The target is a CsbD-like domain-containing protein.

Target sequence: MDRRDDRVETIKEDTHDALDEVKHRVEAGGERVKRAVEGDQMPLGERVASNVKEAGHDIKADYDRAKRDARDGDA

Starting minibinder: SKALEKLKKQRQRIVKRLEKLEEKIDDFDDEKKADQIEKAIESLVKAANDAGEVIEKLEKTDDEEETKKALKKIEKIYERMEKNFDILEIILS

Folding the sequences together gives this model.
């Protein structure tokens, strides 16, 4: 209802989400690297590759939308 | 291997710095710095995407020379992440 143009709060939420996502991708990437180099026979699961690529697209799209809404909050 | 051990230490430091930045962003209150934060975050997301692409190639190769190259690329990408952490830590200090 109230989409006030509090840009500070929007940036805090989006930045927190982006930092958390990057952290998770770095952690998962480390396990993927170890497995790939050491020949680990336990797969990481079905979402390893898509998680990295889809997460990047989702974060960017959400970030761009929130940034536009914060700047364009006249009404 | 030594390359893996170096990457493990680099990764552990990156995770800790990300956790600290997550805490510091909660206290952020300076709208004048918002554009700098956005640029640093965009660079971090791009670095994460780039690392993911390198890791995908690493998972699909059996060649030892290609493996060594991929590990060095990941190391350089993580160094780029740390430069963005330097910027964010100053902004949020």
């Amino acid at each position: 209802m109230d989409r006030r143009d509090d840009r500070v709060e929007t940036i805090k939420e989006d930045t927190h989400d982006a930092l958390d996502e990057v952290k998770h991708r770095v952690e998962a990437g480390g396990e993927r690297v170890k497995r790939a180099v050491e020949g680990d026979q336990m797969p990481l699961g079905e979402r390893v590759a898509s998680n990295v690529k889809e997460a990047g697209h989702d974060i960017k799209a959400d970030y761009d939308r929130a940034k536009r809404d914060a700047r364009d909050g006249d009404a | 291997s030594k390359a893996l051990e170096k990457l493990k230490k680099q990764r552990q430091r990156i995770v800790k710095r990300l956790e600290k930045l997550e805490e510091k962003i909660d206290d952020f209150d300076d709208e004048k710095k918002a554009d700098q934060i956005e640029k640093a975050i965009e660079s971090l997301v791009k670095a994460a995407n780039d690392a993911g692409e390198v890791i995908e190639k690493l998972e699909k190769t059996d060649d030892e020379e290609e493996t060594k190259k991929a590990l060095k690329k990941i190391e350089k990408i993580y160094e780029r992440m740390e430069k963005n952490f330097d910027i964010l830590e100053i902004i949020l200090s």

Every structure and outcome here reflects how a computer model sees the interface, and none was measured in a lab.

## Mutant 1

The binder swaps are E to Q at position 56, L to I at position 58 and M to W at position 81. On the target, E56 grazes R32, L58 rests against V33, A36 and V37, and M81 meets V26.

Predicted affinity falls. Q56 still grazes target R32 and W81 adds V22, but I58 hardly reaches V33 and A36. Isoleucine's branching may suit that hydrophobic patch poorly, though no swap is tested alone.

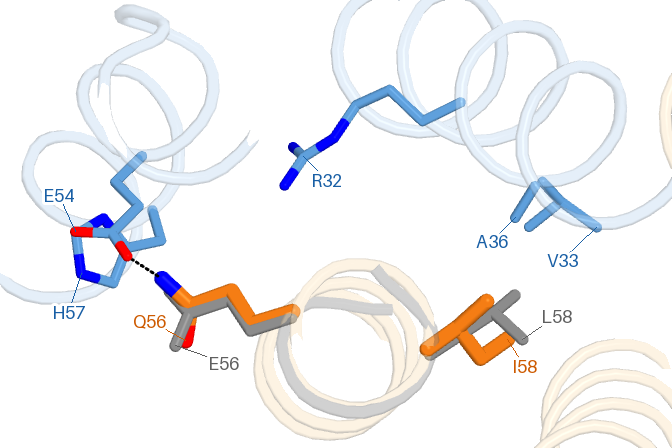
L to I at position 58 and E to Q at position 56 near target R32, V33 and A36, with old side chains gray, new ones orange and target residues blue. In every panel, a dashed line is a polar contact in that particular model; the discussion ignores those that don't recur across predictions.

## Mutant 2

This mutant has I to E at position 25, A to Q at position 34 and I to Q at position 37. I25 lies against target K12, T15 and H16, A34 touches I11, and I37 brushes I11, T15 and Y63.

The predicted loss is large. All three new residues make little or no steady contact, and binder D26 loses its backbone hydrogen bond to target K12. Adding so much polarity around target I11 and T15 probably spoils the packing.

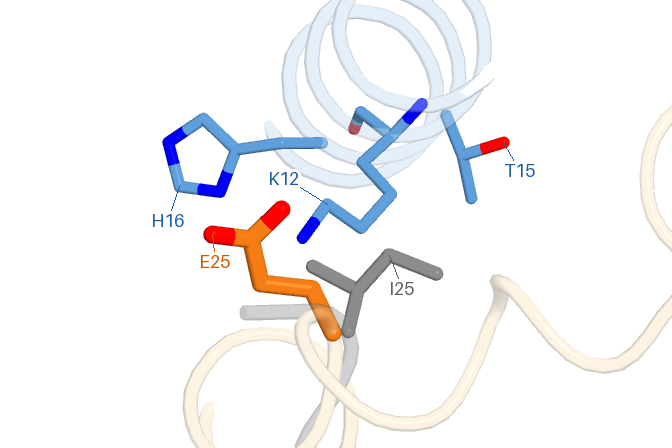
I to E at position 25, with target K12, T15 and H16.

## Mutant 3

Next come V to Q at position 15, L to W at position 44 and A to E at position 48. V15 contacts target K23 and E27, L44 skims L19 and V22, and A48 touches V22.

Predicted binding is essentially unchanged. Q15 hydrogen-bonds to target E27 and the K23 backbone, W44 meets L19, and E48 meets R25. Binder L18 loses target L19 and V22, perhaps offsetting those gains.

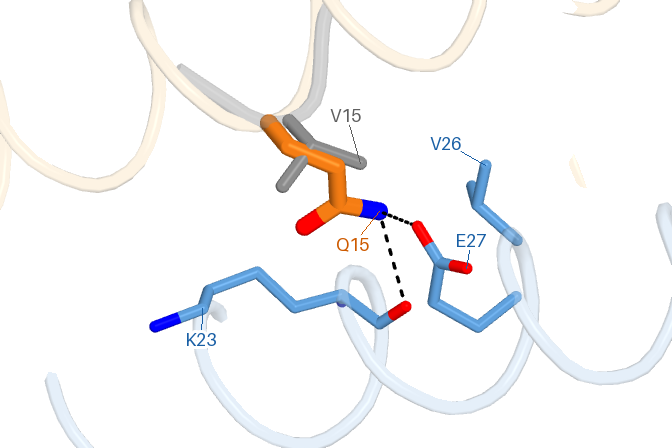
V to Q at position 15, with target K23, V26 and E27.

## Mutant 4

The swaps are F to V at position 28 and E to R at position 56. F28, in the loop after the binder's first helix, leans on target V8 and K12, while E56 grazes R32.

Predicted affinity rises sharply, and this becomes the baseline. V28 stays against target K12 and gains a backbone hydrogen bond to it. Nearby, binder E31 forms a salt bridge with target R7, and binder A34 reaches V8. R56 still hardly touches the target, so the likelier explanation is that a smaller loop residue lets this end settle in.

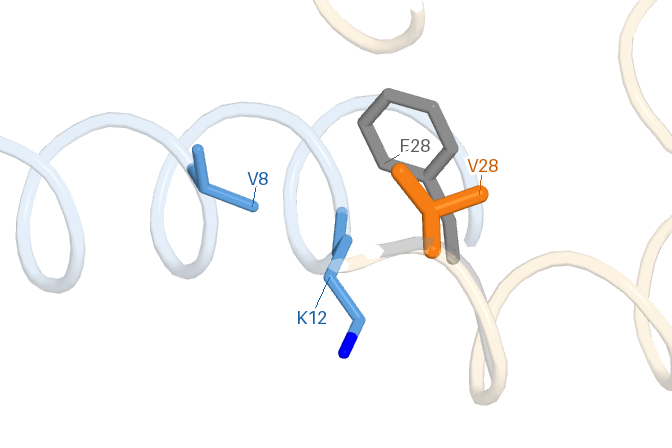
F to V at position 28, with target V8 and K12.

## Mutant 5

Here we have E to S at position 22, E to M at position 38 and I to W at position 74. E22 contacts target H16 near the like-charged D20, E38 pairs with R7 and touches I11, and I74 skims V33.

This ranks far lower. S22 hydrogen-bonds to target H16 but no longer nestles against it, M38 shifts to D14, T15 and R68, and W74 finds no stable contact. Binder V28 also loses its packing on target K12, so the fit may be disturbed in several places.

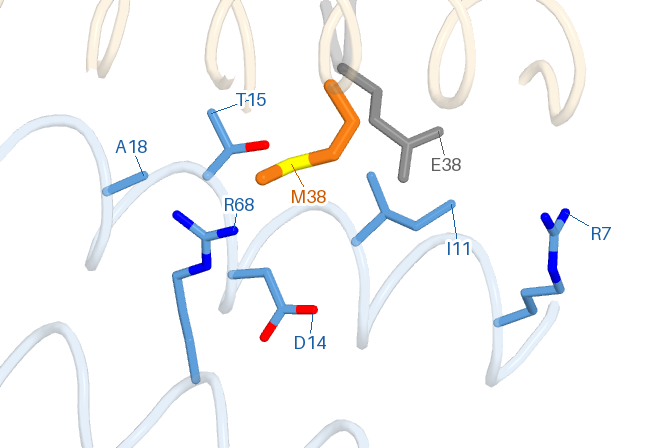
E to M at position 38, with target R7, I11, D14, T15 and R68.

## Mutant 6

The swaps are D to Y at position 35 and L to Y at position 58. D35 forms a salt bridge with target R7, and L58 covers V33 and A36.

Predicted binding is greatly reduced. Y35 only brushes target I11, and Y58 has no lasting contact. The bulky rings seem to replace neither the charge pair nor leucine's snug fit.

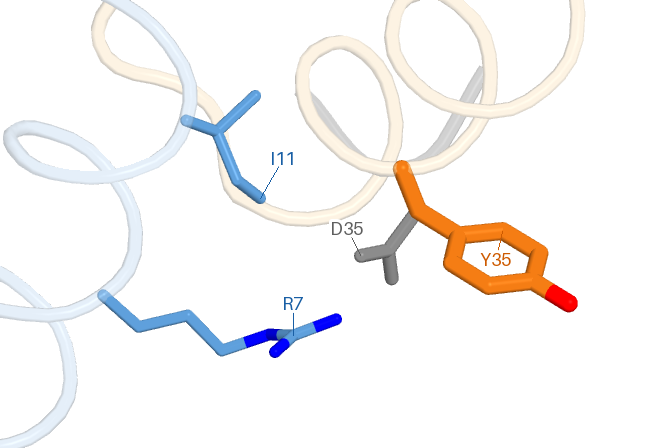
D to Y at position 35, with target R7 and I11.

## Mutant 7

This one combines R to A at position 11, A to M at position 34 and E to M at position 38. R11 touches target V26 and pairs with E27, A34 sits against V8 and I11, and E38 contacts R7 and I11.

The result is a predicted loss. A11 gives up the salt bridge, M34 trades target V8 for K12, and M38 again moves to D14 and T15. Binder I25 and V28 lose their packing on target K12, possibly because the methionines shift the helix.

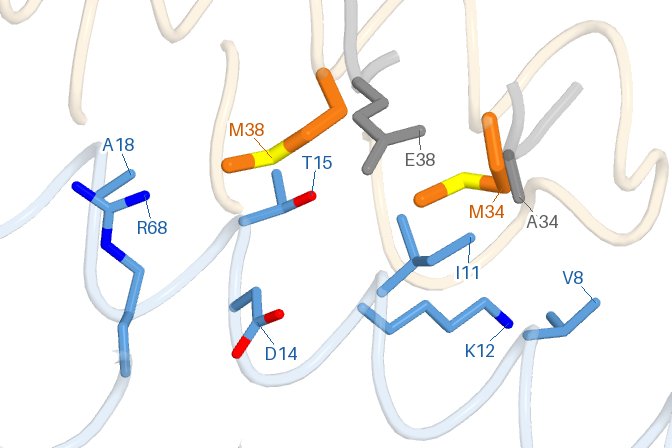
E to M at position 38 and A to M at position 34, with target V8, I11, K12, D14 and T15.

## Mutant 8

Two acids are shortened: E to D at position 22 and E to D at position 31. E22 contacts target H16, while E31 touches R4 and V8 and pairs with R7.

Predicted affinity holds steady. D22 hydrogen-bonds to target H16 and also reaches L19, whereas D31 keeps only R4. Position 31's salt bridge looks dispensable, perhaps because binder D35 and E38 also serve target R7.

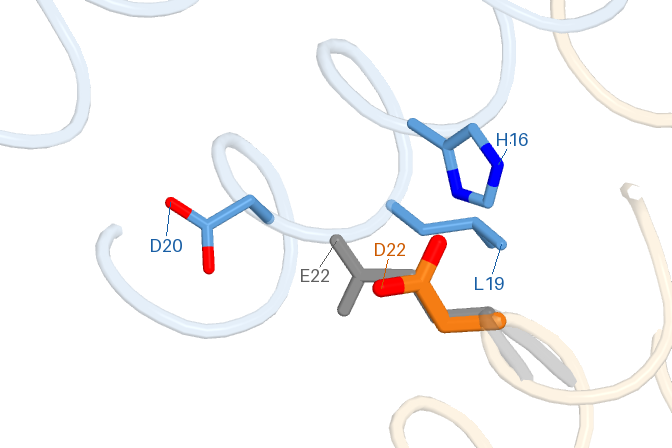
E to D at position 22, with target H16, L19 and D20.

## Mutant 9

The swaps are L to K at position 4 and D to E at position 26. L4 touches target V37, and D26 hydrogen-bonds to H16 and, through the backbone, to K12.

The ranking hardly moves. K4 still reaches target V37, as lysine's long carbon chain allows, and adds a salt bridge with E38. E26 keeps only the backbone bond. Exposed polar contacts like these may be worth little.

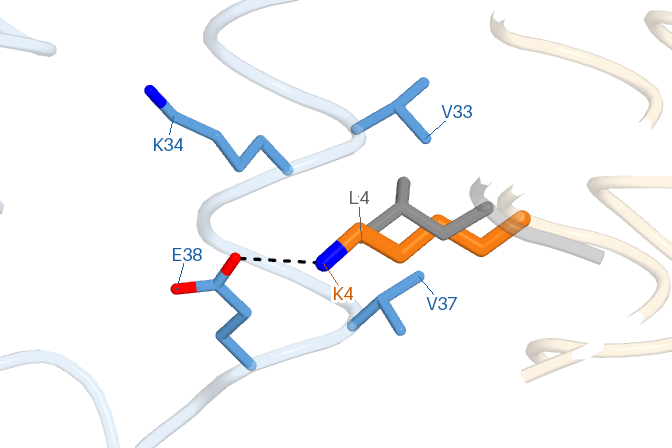
L to K at position 4, with target V33, K34, V37 and E38.

## Mutant 10

Now it is I to S at position 25 and D to Y at position 26. I25 rests on target K12, T15 and H16, and D26 bonds to K12 and H16.

There is no clear predicted gain or loss. S25 retains target T15 and H16, and Y26 both lies against H16 and hydrogen-bonds to it. Position 25 apparently tolerates a small polar residue, at least beside this tyrosine.

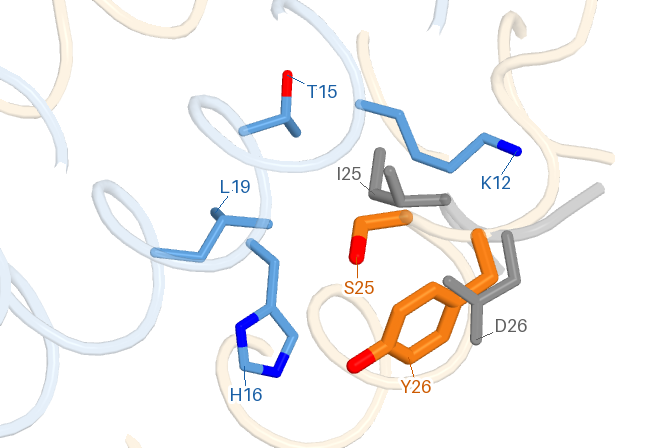
I to S at position 25 and D to Y at position 26, with target K12, T15, H16 and L19.

## Mutant 11

This mutant carries E to V at position 31, I to T at position 41 and M to P at position 81. E31 contacts target R4, R7 and V8, I41 covers T15 and L19, and M81 meets V26.

Predicted binding stays level. V31 keeps only target V8, T41 only T15, and P81 loses touch. New contacts, binder E42 with target R68 and binder V45 with target V22, may compensate. Still, the tolerance is surprising, since proline usually disrupts helices.

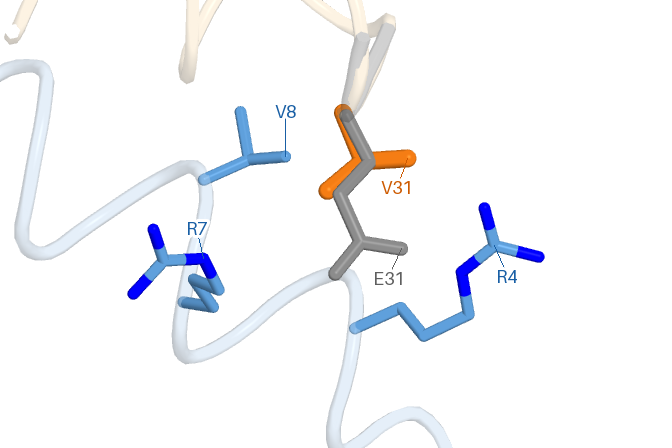
E to V at position 31, with target R4, R7 and V8.

## Mutant 12

The swaps are E to D at position 22 and A to V at position 34. E22 sits against target H16, and A34 against V8 and I11.

It ranks alongside the baseline. D22 again engages target H16 and L19, and V34 keeps alanine's partners. That hydrophobic spot seems to have room for valine without rewarding it.

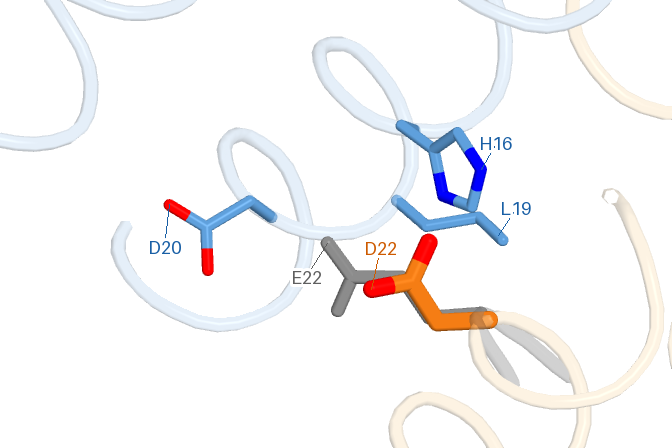
E to D at position 22, with target H16, L19 and D20.

## Mutant 13

Here the swaps are K to M at position 8, E to D at position 22 and R to T at position 56. K8 has no stable contact, E22 meets target H16, and R56 grazes R32.

Predicted binding is improved, and all three swaps enter the baseline. M8 settles over target G30, V33 and K34, where glycine's missing side chain leaves room. T56 hydrogen-bonds to target R32, replacing a like-charged neighbour. D22 contacts H16 and L19 as it did in mutants that ranked level, so the gain probably comes from M8, T56 or both.

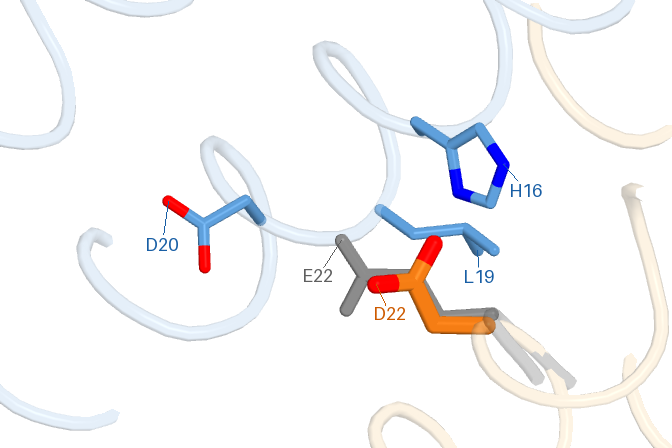
E to D at position 22, beside target H16, L19 and D20.

## Mutant 14

This mutant has D to W at position 22, V to A at position 28 and E to I at position 59. D22 contacts target H16 and L19, V28 holds K12, and E59 forms a salt bridge with R32.

Predicted affinity falls steeply. W22 keeps both partners, but A28 retains only its backbone bond to target K12. I59 touches target R32 without pairing charges, and binder T56 loses its bond there too. A weaker hold on R32 and K12 is a plausible cause.

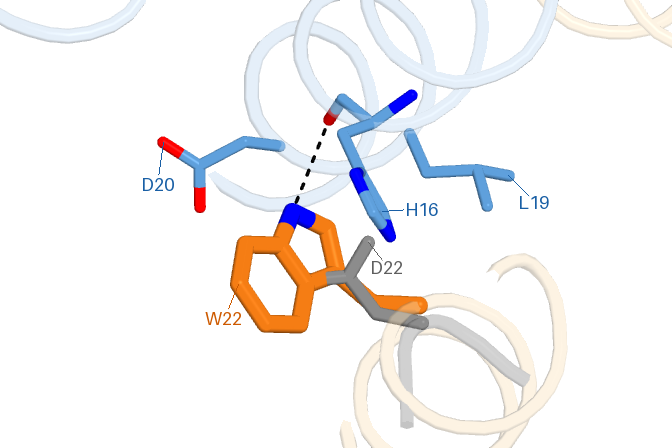
D to W at position 22, with target H16, L19 and D20.

## Mutant 15

The swaps are L to Y at position 18, D to L at position 26 and E to W at position 59. L18 fits against target L19, V22 and K23, D26 bonds to K12 and H16, and E59 pairs with R32.

A large predicted loss follows. Y18 leaves target V22 and hydrogen-bonds to D20, while L26 loses H16. W59 reaches target R35, A36 and the R32 backbone, but cannot form a salt bridge. The lost charge pair and altered central packing are the main suspects.

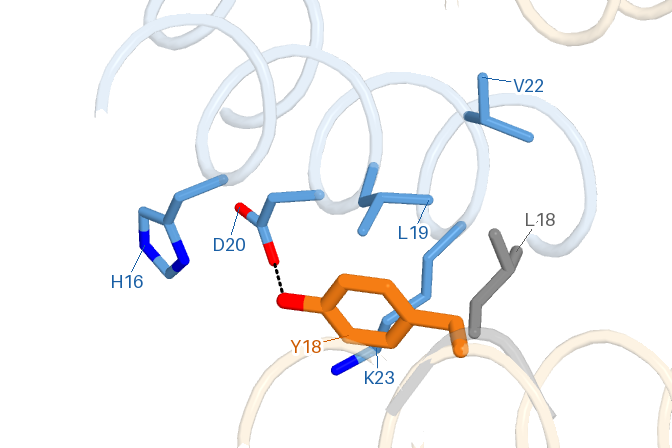
L to Y at position 18, with target H16, L19, D20, V22 and K23.

## Mutant 16

Next are I to V at position 25, E to D at position 31 and T to S at position 56. I25 spans target K12, T15, H16 and L19, E31 pairs with R4 and R7 and touches V8, and T56 bonds to R32.

Predicted binding is about the same. V25 loses only target L19, D31 just touches R4, and S56 preserves the hydrogen bond. A hydroxyl seems sufficient at position 56.

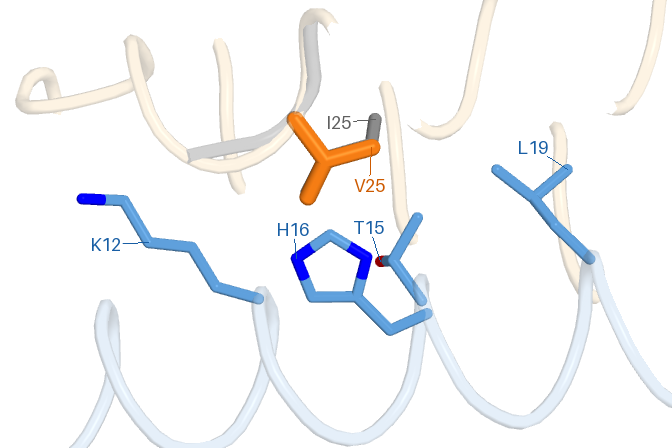
I to V at position 25, with target K12, T15, H16 and L19.

## Mutant 17

The swaps are E to D at position 19, D to A at position 26 and E to I at position 38. E19 pairs with target K23, D26 bonds to K12 and H16, and E38 contacts R7 and I11.

Predicted affinity shows no real change. D19 keeps its salt bridge, A26 its backbone bond and I38 its contact with target I11. The charge at 38 thus seems optional, so losing it probably doesn't explain why the methionine mutants ranked lower.

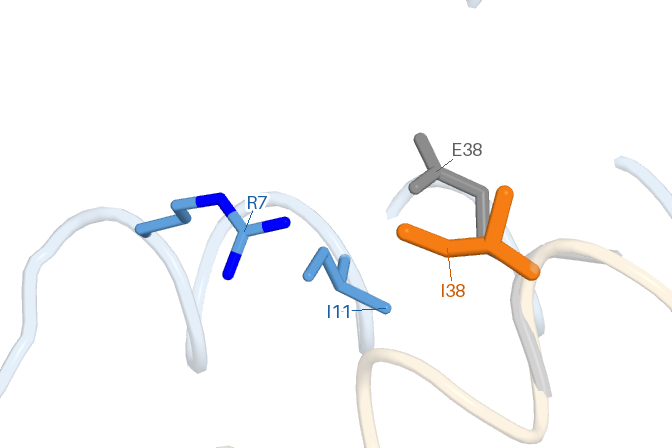
E to I at position 38, with target R7 and I11.

## What the target wants

Mutant 13 is the overall best and ranks far higher than the start, with a confidently predicted interface. It carries K to M at position 8, E to D at position 22, F to V at position 28 and E to T at position 56.

Final sequence: SKALEKLMKQRQRIVKRLEKLDEKIDDVDDEKKADQIEKAIESLVKAANDAGEVITKLEKTDDEEETKKALKKIEKIYERMEKNFDILEIILS

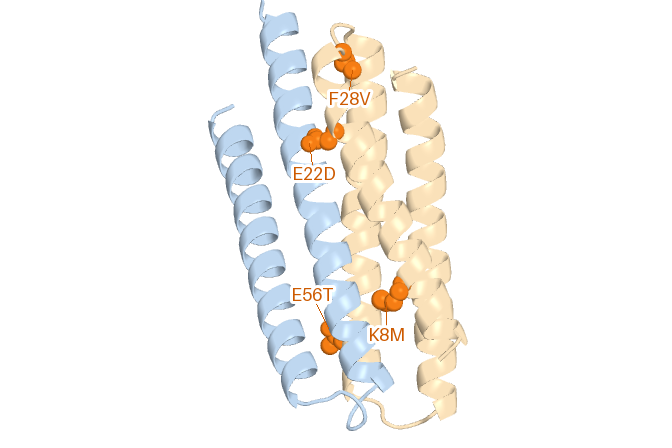
The final complex, with the target pale blue, the binder pale orange and side chains that differ from the start as orange spheres.

Since swaps always come in groups, each preference is an inference. The predictions favor aliphatic side chains along the target's hydrophobic stripe: binder M8 over target G30 and V33, L18 against L19 and V22, and L58 against V33 and A36. Near target V8, I11 and K12, they favor compact ones, with valine at binder position 28 and alanine or valine at 34.

Among polar contacts, they favor binder D35 facing target R7, and E59 plus a hydroxyl at 56 facing target R32. Either acid suits binder position 22, beside target H16. Binder positions 26 and 31 are permissive, and 25 accepts isoleucine, valine or serine.

Going by the lower-ranked mutants, avoid aromatic rings at binder positions 18, 22, 35, 58 and 59, long side chains at 34, methionine at 38, and a combined switch to polar residues at 25, 34 and 37.